Lactoylglutathione lyase is an enzyme that helps cells dispose of toxic methylglyoxal, and our target is the version from Roseivirga.

Target sequence: MGNLMSKPIKKKPKQPILNWFEIPVLDLQRAVAFFNHVYDVQLEIIGTTEYAMAMLPTDTGVGGALVMGQGCIPSETGVLIYLNAVDDMEVMLERIEQAGGRVIMRKTIISDDSGYFSLFIDSEGNKLALHSNI

The site is mostly loops and strands, with hydrophobic and aromatic side chains lying among acidic and polar ones. The binder is an 87-residue miniprotein.

Starting sequence: GVPSLEELAERLARLVEKHPHQFMFVYKFIYRVELSSPAAAVELARAILERARKLLSSPKAARFDEEDREDIEEVLGYLEDFLERNR

Computed backbone of the complex, before any changes:
């Protein structure tokens, strides 16, 4: 296993490769309810009937959003985003199942220096990952 | 219900006030609206620009650091250019 997550980014790098990401959803209200429960947050929906989003909280680093609209098709394949496990990972996995998601790989060590990850399916059918250092 | 373009512009401007570092991604929203309705995108862009300019000239702007101001000014420039091209 490589050291893909051996050190968290504490400050904005000079030229980061990733500036923004989007998680496609079919039902934005359902997806917001899912993420609100898993992350214990209150996401706000912004948009029109043709295109809407809910921005994910960030105080530093890369931001992203749940997006609904033409071409926003959830999938278990393609790019895999590793989301920060802001709470204990096993507690978050329980919240995922409570909120209508499905855990497909439980907390798994990457390496002593790279921490842990897990895999799940969200309410919309996307395959996503959680990552933590502990 | 479906929010009006003025309501959407107000909410996006409020996002700039609360999280100015995220304002620069607002123009992606303009692009997506433009795909559906160029006229709606012009109206939204104008409404956001007016509100962001008012924010920058208000006492609240003193709370922005240099990086935040650069982010906001970049988005204002984008909106100005967009409106000029669609005059």
């Amino acid at each position: 296993m490589g050291n893909l997550m051996s050190k968290p980014i504490k400050k904005k790098p000079k030229q980061p490769i990733l500036n923004w990401f989007e998680i496609p959803v079919l039902d934005l209200q359902r997806a917001v309810a899912f993420f609100n429960h898993v992350y214990d947050v209150q996401l706000e929906i912004i948009g029109t009937t043709e295109y809407a989003m809910a921005m994910l909280p960030t105080d530093t680093g890369v931001g992203g959003a749940l997006v609904m609209g033409q071409g926003c098709i959830p999938s278990e394949t393609g790019v895999l985003i590793y989301l920060n496990a802001v709470d204990d990972m096993e507690v978050m996995l329980e919240r995922i199942e409570q909120a209508g998601g499905r855990v497909i790989m439980r907390k798994t060590i990457i390496s002593d220096d790279s921490g842990y990850f897990s895999l799940f399916i969200d309410s919309e059918g996307n395959k996503l990952a959680l990552h933590s250092n502990i | 219900g479906v929010p009006s373009l003025e309501e959407l512009a107000e909410r996006l401007a409020r996002l700039v006030e609360k999280h100015p570092h995220q304002f620069m991604f607002v123009y992606k929203f303009i692009y997506r609206v433009e795909l559906s309705s160029p006229a709606a995108a012009v109206e939204l862009a104008r409404a956001i620009l007016e509100r962001a300019r008012k924010l920058l000239s208000s006492p609240k702007a003193a709370r922005f650091d240099e990086e935040d101001r650069e982010d906001i000014e970049e988005v204002l420039g984008y909106l100005e250019d967009f409106l000029e091209r669609n005059r």

All structures and binding outcomes here are computed, not measured in a lab. Each candidate is made from the best design so far, the parent sequence, and compared with it. Substitutions always refer to the binder.

## P3M/L8V/H21N/R32Y

Would P3M/L8V/H21N/R32Y hurt the binder's grip? No, predicted binding improves, and this becomes the parent sequence.

The starting design has no reliable placement on the target. Now loop residue M3 rests on target I46, V8 in helix 1 on target G47, and Y32 in helix 2 on target Y51. Binder N21, in a loop, finds no lasting partner. These nonpolar contacts plausibly help, but no single substitution can take the credit.

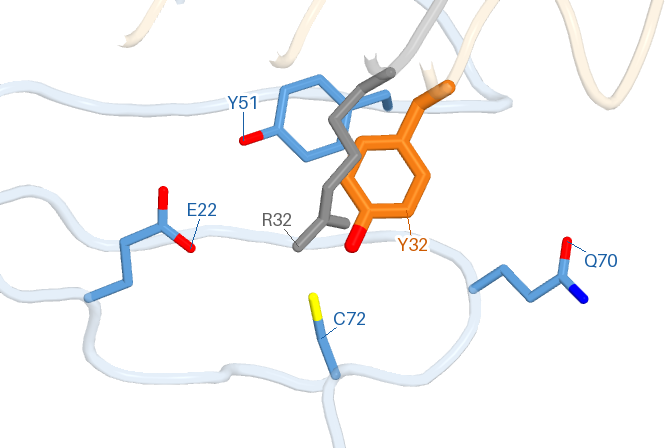
R32Y, with the old side chain in gray, the new one in orange, and target E22, Y51, Q70 and C72 in blue. Dashes in these pictures mark polar contacts in a single prediction; a bond that most other predictions lack is treated as absent in the text.

## K28T/F29I

Does K28T/F29I improve on the parent sequence? No, predicted binding declines.

In helix 2, K28T trades a salt bridge to target E22 and contact with target Y51 for a hydrogen bond to E22 and contact with target M53. F29I keeps target Y51 and M53 but loses I46 and G47. Either substitution could be responsible.

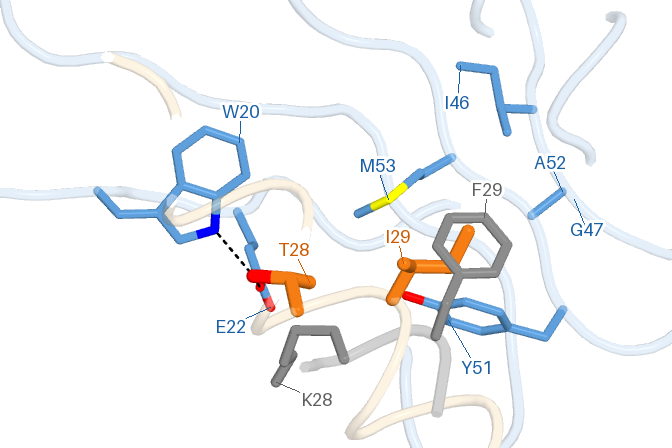
K28T/F29I beside target E22, I46, G47, Y51 and M53.

## M3T

Does M3T make a better or a worse binder? A worse one, by prediction.

Methionine in this loop lies against target I46. With threonine, the binder can no longer be placed with confidence, suggesting that the longer, nonpolar side chain helps seat it.

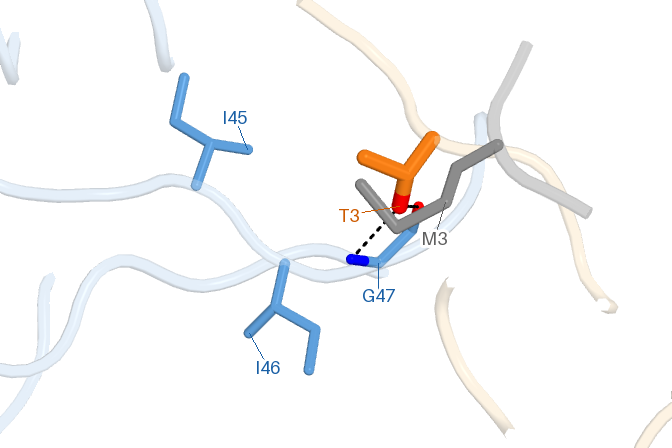
M3T near target I45, I46 and G47.

## V2N/H19Y

What should V2N/H19Y do to target engagement? It is predicted to strengthen it, and both loop substitutions carry forward.

Binder V2 has no consistent partner, whereas N2 touches target T48 and T49 and hydrogen-bonds to the latter's backbone. Binder Y19 keeps histidine's contact with target M55 and adds T58. Both changes could contribute.

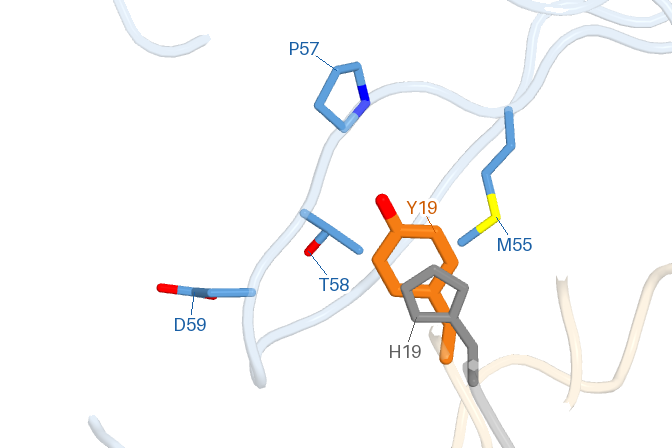
H19Y beside target M55, P57, T58 and D59.

## Y32G

Would Y32G loosen the binder's hold? Yes, binding is expected to weaken.

Tyrosine sits against target Y51, which glycine hardly reaches, and helix 1 loses contacts with target E44, I45 and I46. The missing ring is a likely cause, and glycine may also destabilize helix 2.

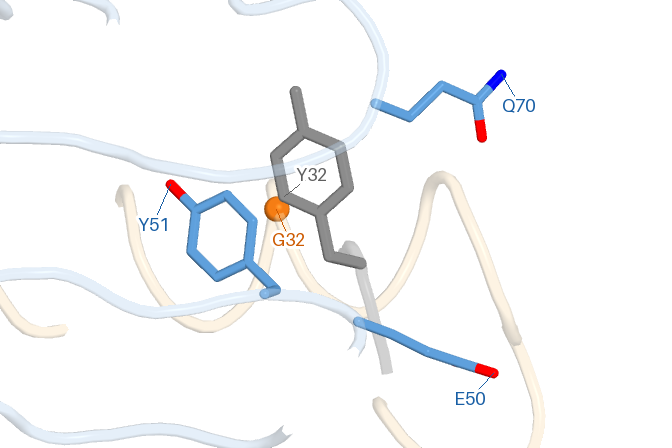
Y32G near target E50, Y51 and Q70.

## K28S

Does K28S bind better than the parent sequence? Yes, predicted binding improves, and serine stays.

Lysine's salt bridge to target E22 becomes a hydrogen bond, and its packing shifts from target Y51 to M53. Binder F25 also gains target I46 and A65, so a small residue may let helix 2 settle better. Threonine at 28 has the same partners, but its poorer result cannot be separated from F29I.

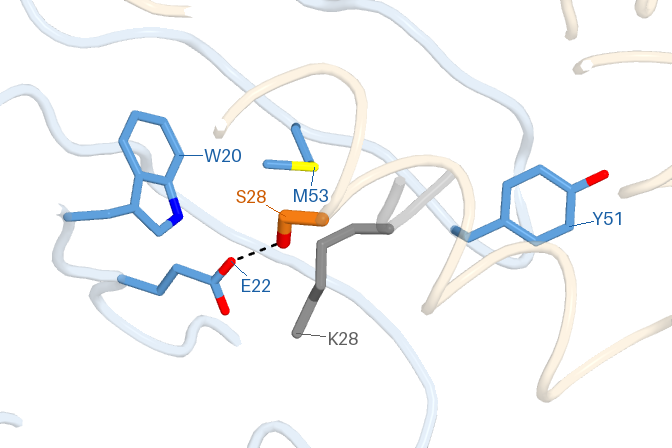
K28S among target W20, E22, Y51 and M53.

## Y19L

Is the binder better or worse with Y19L? Much worse, according to the prediction.

Both side chains touch target M55, so local contacts do not explain the size of the drop. Farther off, binder F25 loses target I46 and A65, and binder S28 loses target M53. Tyrosine may help position the neighboring helix.

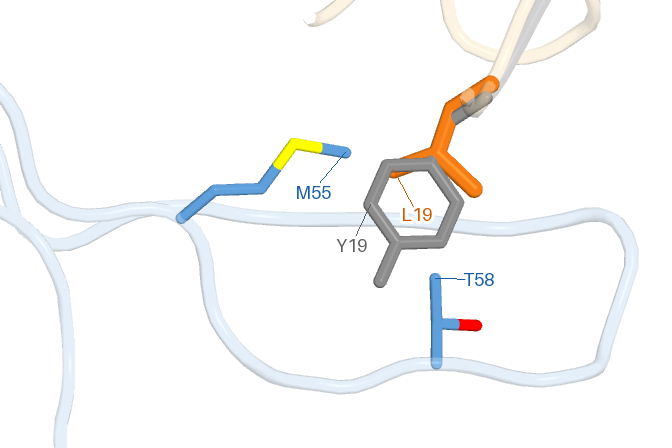
Y19L beside target M55 and T58.

## N2V

How is N2V likely to affect engagement? Predicted engagement weakens.

Valine still touches target T49, but the hydrogen bond to its backbone and the contact with target T48 disappear. So does the backbone hydrogen bond between binder M3 and target G47. This reversal isolates a benefit of asparagine, perhaps in aligning the two loops.

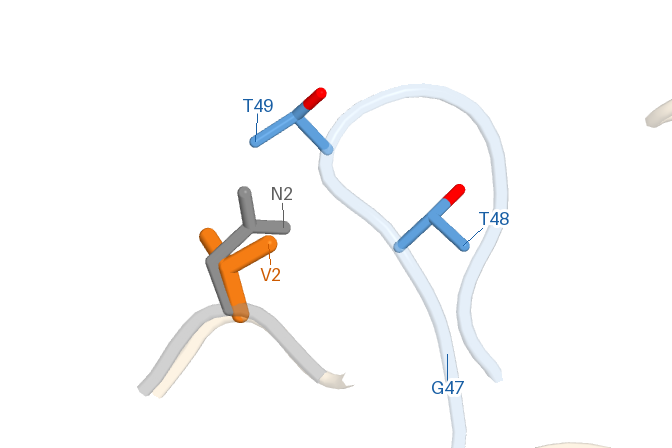
N2V alongside target G47, T48 and T49.

## F29W

Would F29W hurt the grip? Yes, modelled binding is weaker.

Tryptophan keeps all of phenylalanine's partners and adds target A52. However, binder F25 loses target I46 and A65, and binder S28 loses target M53. The larger ring may push its helix neighbors out of position.

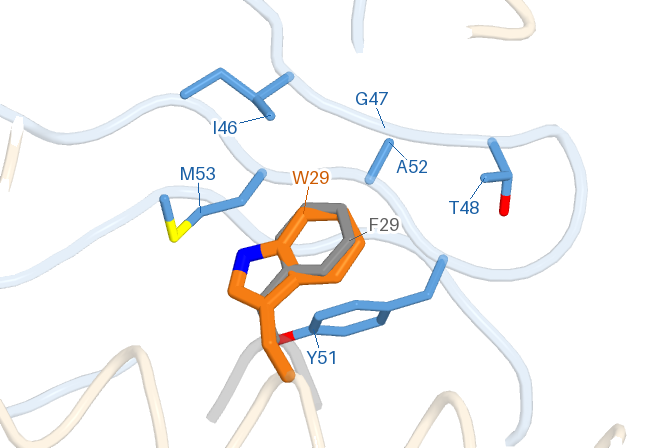
F29W among target I46, G47, Y51, A52 and M53.

## F29A

Compared with the parent sequence, does F29A improve binding? Yes, it is predicted to, and alanine is kept.

Alanine retains only target Y51, giving up I46, G47 and M53. Meanwhile, binder L15 gains target M53 and M55, and binder Y19 gains target T58. Less bulk may let helix 1 approach the target. Binder F25 and S28 lose the same contacts as with tryptophan, so those losses alone cannot explain that candidate's decline.

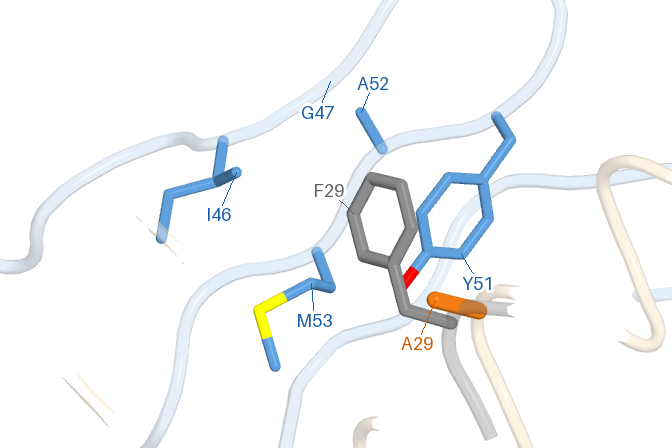
F29A near target I46, G47, Y51 and M53.

## R11M

Does R11M give a better or a worse binder? The prediction is a worse one.

In helix 1, arginine forms a salt bridge with target E44 and leans on target I46. Methionine touches both without the charge pairing, and binder L15 loses target M53. The contacts do not settle which loss, if either, matters.

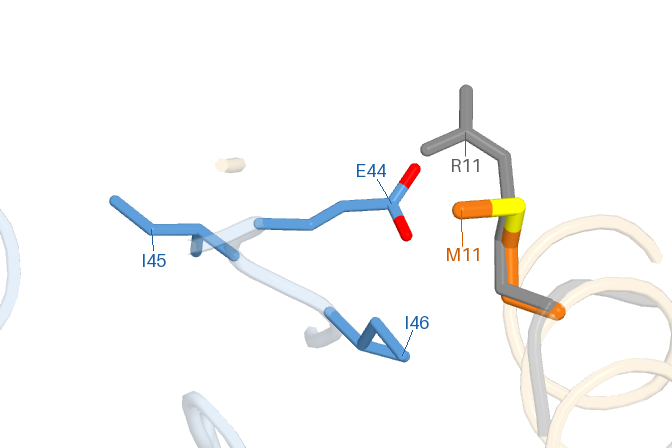
R11M beside target E44, I45 and I46.

## L15Y/S36E

What does L15Y/S36E mean for engagement? It is predicted to be far weaker.

L15Y adds a hydrogen bond to target E44 and keeps I46 and M55, but loses M53. Binder L12 and A29 also part from target I46 and Y51, respectively. Position 36, in helix 2, only grazes target E50 and Q70 either way. Tyrosine crowding a hydrophobic patch is plausible, though neither substitution is tested alone.

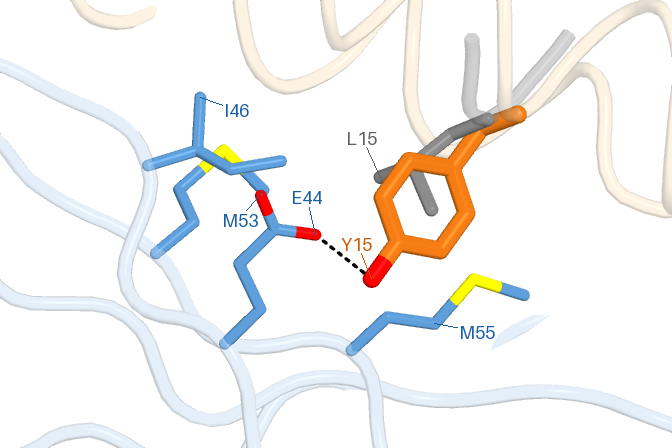
L15Y among target E44, I46, M53 and M55.

## N2V/Y32R

Would N2V/Y32R weaken the hold on the target? Yes, computed binding falls.

In this parent sequence, binder Y32 contacts target Y51, V67, G69 and C72. Arginine loses G69 while gaining a salt bridge to target E22. Valine keeps target T49 and adds T48. Since N2V is unfavorable alone in an earlier parent sequence, arginine's share is uncertain.

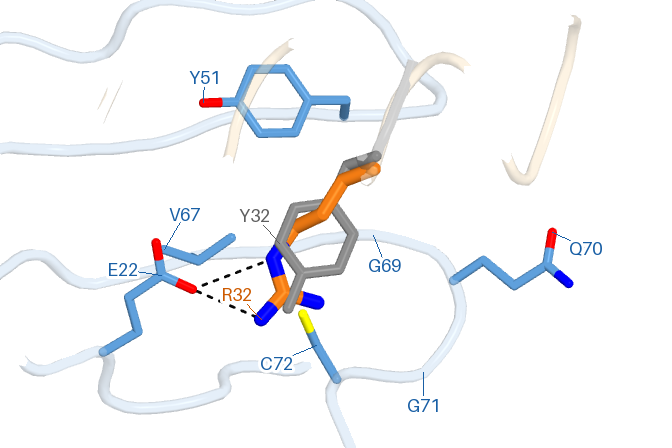
Y32R near target E22, Y51, V67, G69 and C72.

## Y32Q/K54E

Is Y32Q/K54E an improvement on the parent sequence? No, binding is expected to decline.

Glutamine keeps target Y51 but loses V67, G69 and C72. Position 54, in helix 3, has no persistent target contact before or after. Lost ring packing is the simpler explanation, although the charge reversal could also matter.

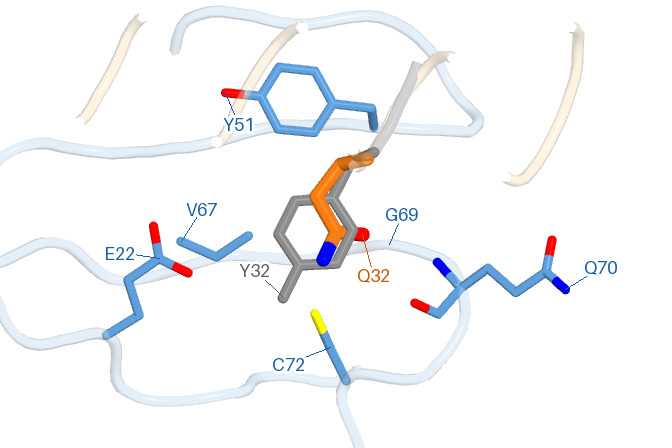
Y32Q beside target Y51, V67, G69 and C72.

## Y32H

Does Y32H leave the binder better or worse off? Worse, the prediction says.

Histidine hydrogen-bonds to target E22 and retains Y51 and V67, but misses G69 and C72. Binder F25 also loses target M53. A smaller ring with an added polar bond apparently cannot replace tyrosine's broader coverage.

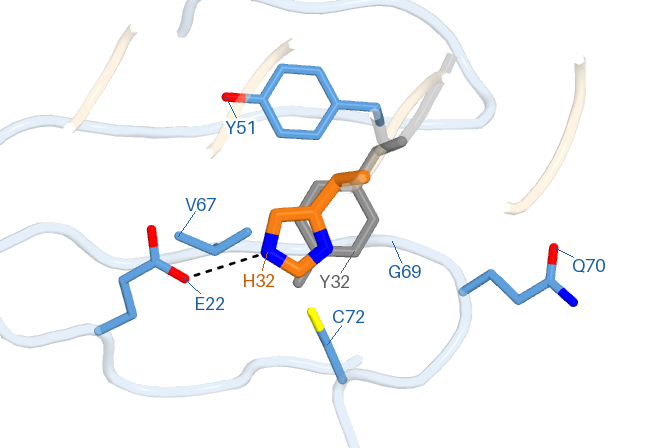
Y32H among target E22, Y51, V67, G69 and C72.

## R11E

What happens to engagement with R11E? Little change is predicted, and the parent sequence stays.

Glutamate replaces the salt bridge with a like charge near target E44, yet still rests on target I46. Binder G1 gains a backbone hydrogen bond with target T49, and binder M3 gains packing against target G47, which may compensate. The salt bridge looks dispensable, so its loss alone is unlikely to explain R11M.

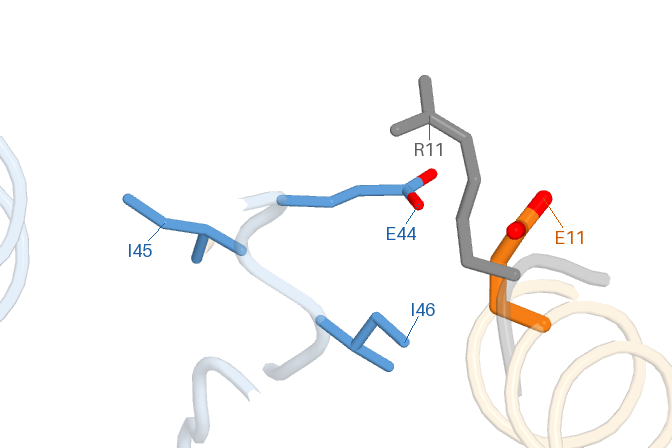
R11E beside target E44, I45 and I46.

## What this target wants

The best design carries V2N/P3M/L8V/H19Y/H21N/K28S/F29A/R32Y. It has a confidently modelled interface and is predicted to bind far better than the start.

Final sequence: GNMSLEEVAERLARLVEKYPNQFMFVYSAIYYVELSSPAAAVELARAILERARKLLSSPKAARFDEEDREDIEEVLGYLEDFLERNR

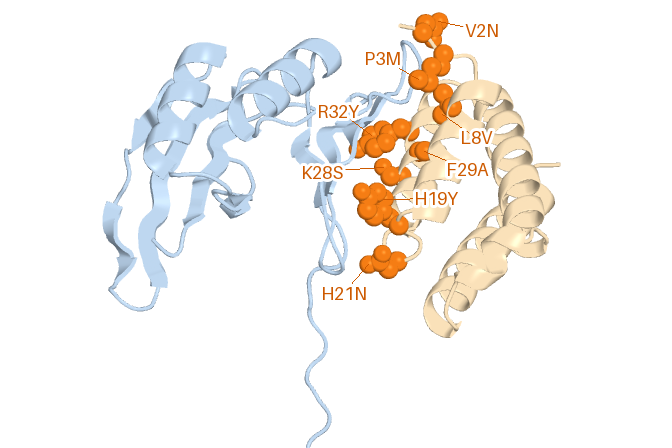
The final complex, with the target in pale blue, the binder in pale orange, and side chains that differ from the start as orange spheres.

The predictions favor a hydrophobic center. Binder M3, V8, L12 and L15 gather around target I46, while binder L15 and F25 cover target M53 and M55. Binder M24 and F25 meet target W20, and binder N21 and Q22 hydrogen-bond to the target backbone at T60, G61 and G63, though most of these positions are not tested individually.

Single substitutions give firmer guidance. They favor asparagine at 2 beside target T49, methionine at 3, tyrosine at 19 over target M55 and T58, and tyrosine at 32 against target Y51, V67, G69 and C72. Small residues are preferred at 28, where serine bonds to target E22, and at 29, where alanine touches target Y51. Position 11 accepts arginine or glutamate better than methionine.

The predictions argue against replacing either tyrosine, putting bulk at 29, or introducing L15Y/S36E. They also caution against trading packing for a new salt bridge or hydrogen bond at 15 or 32.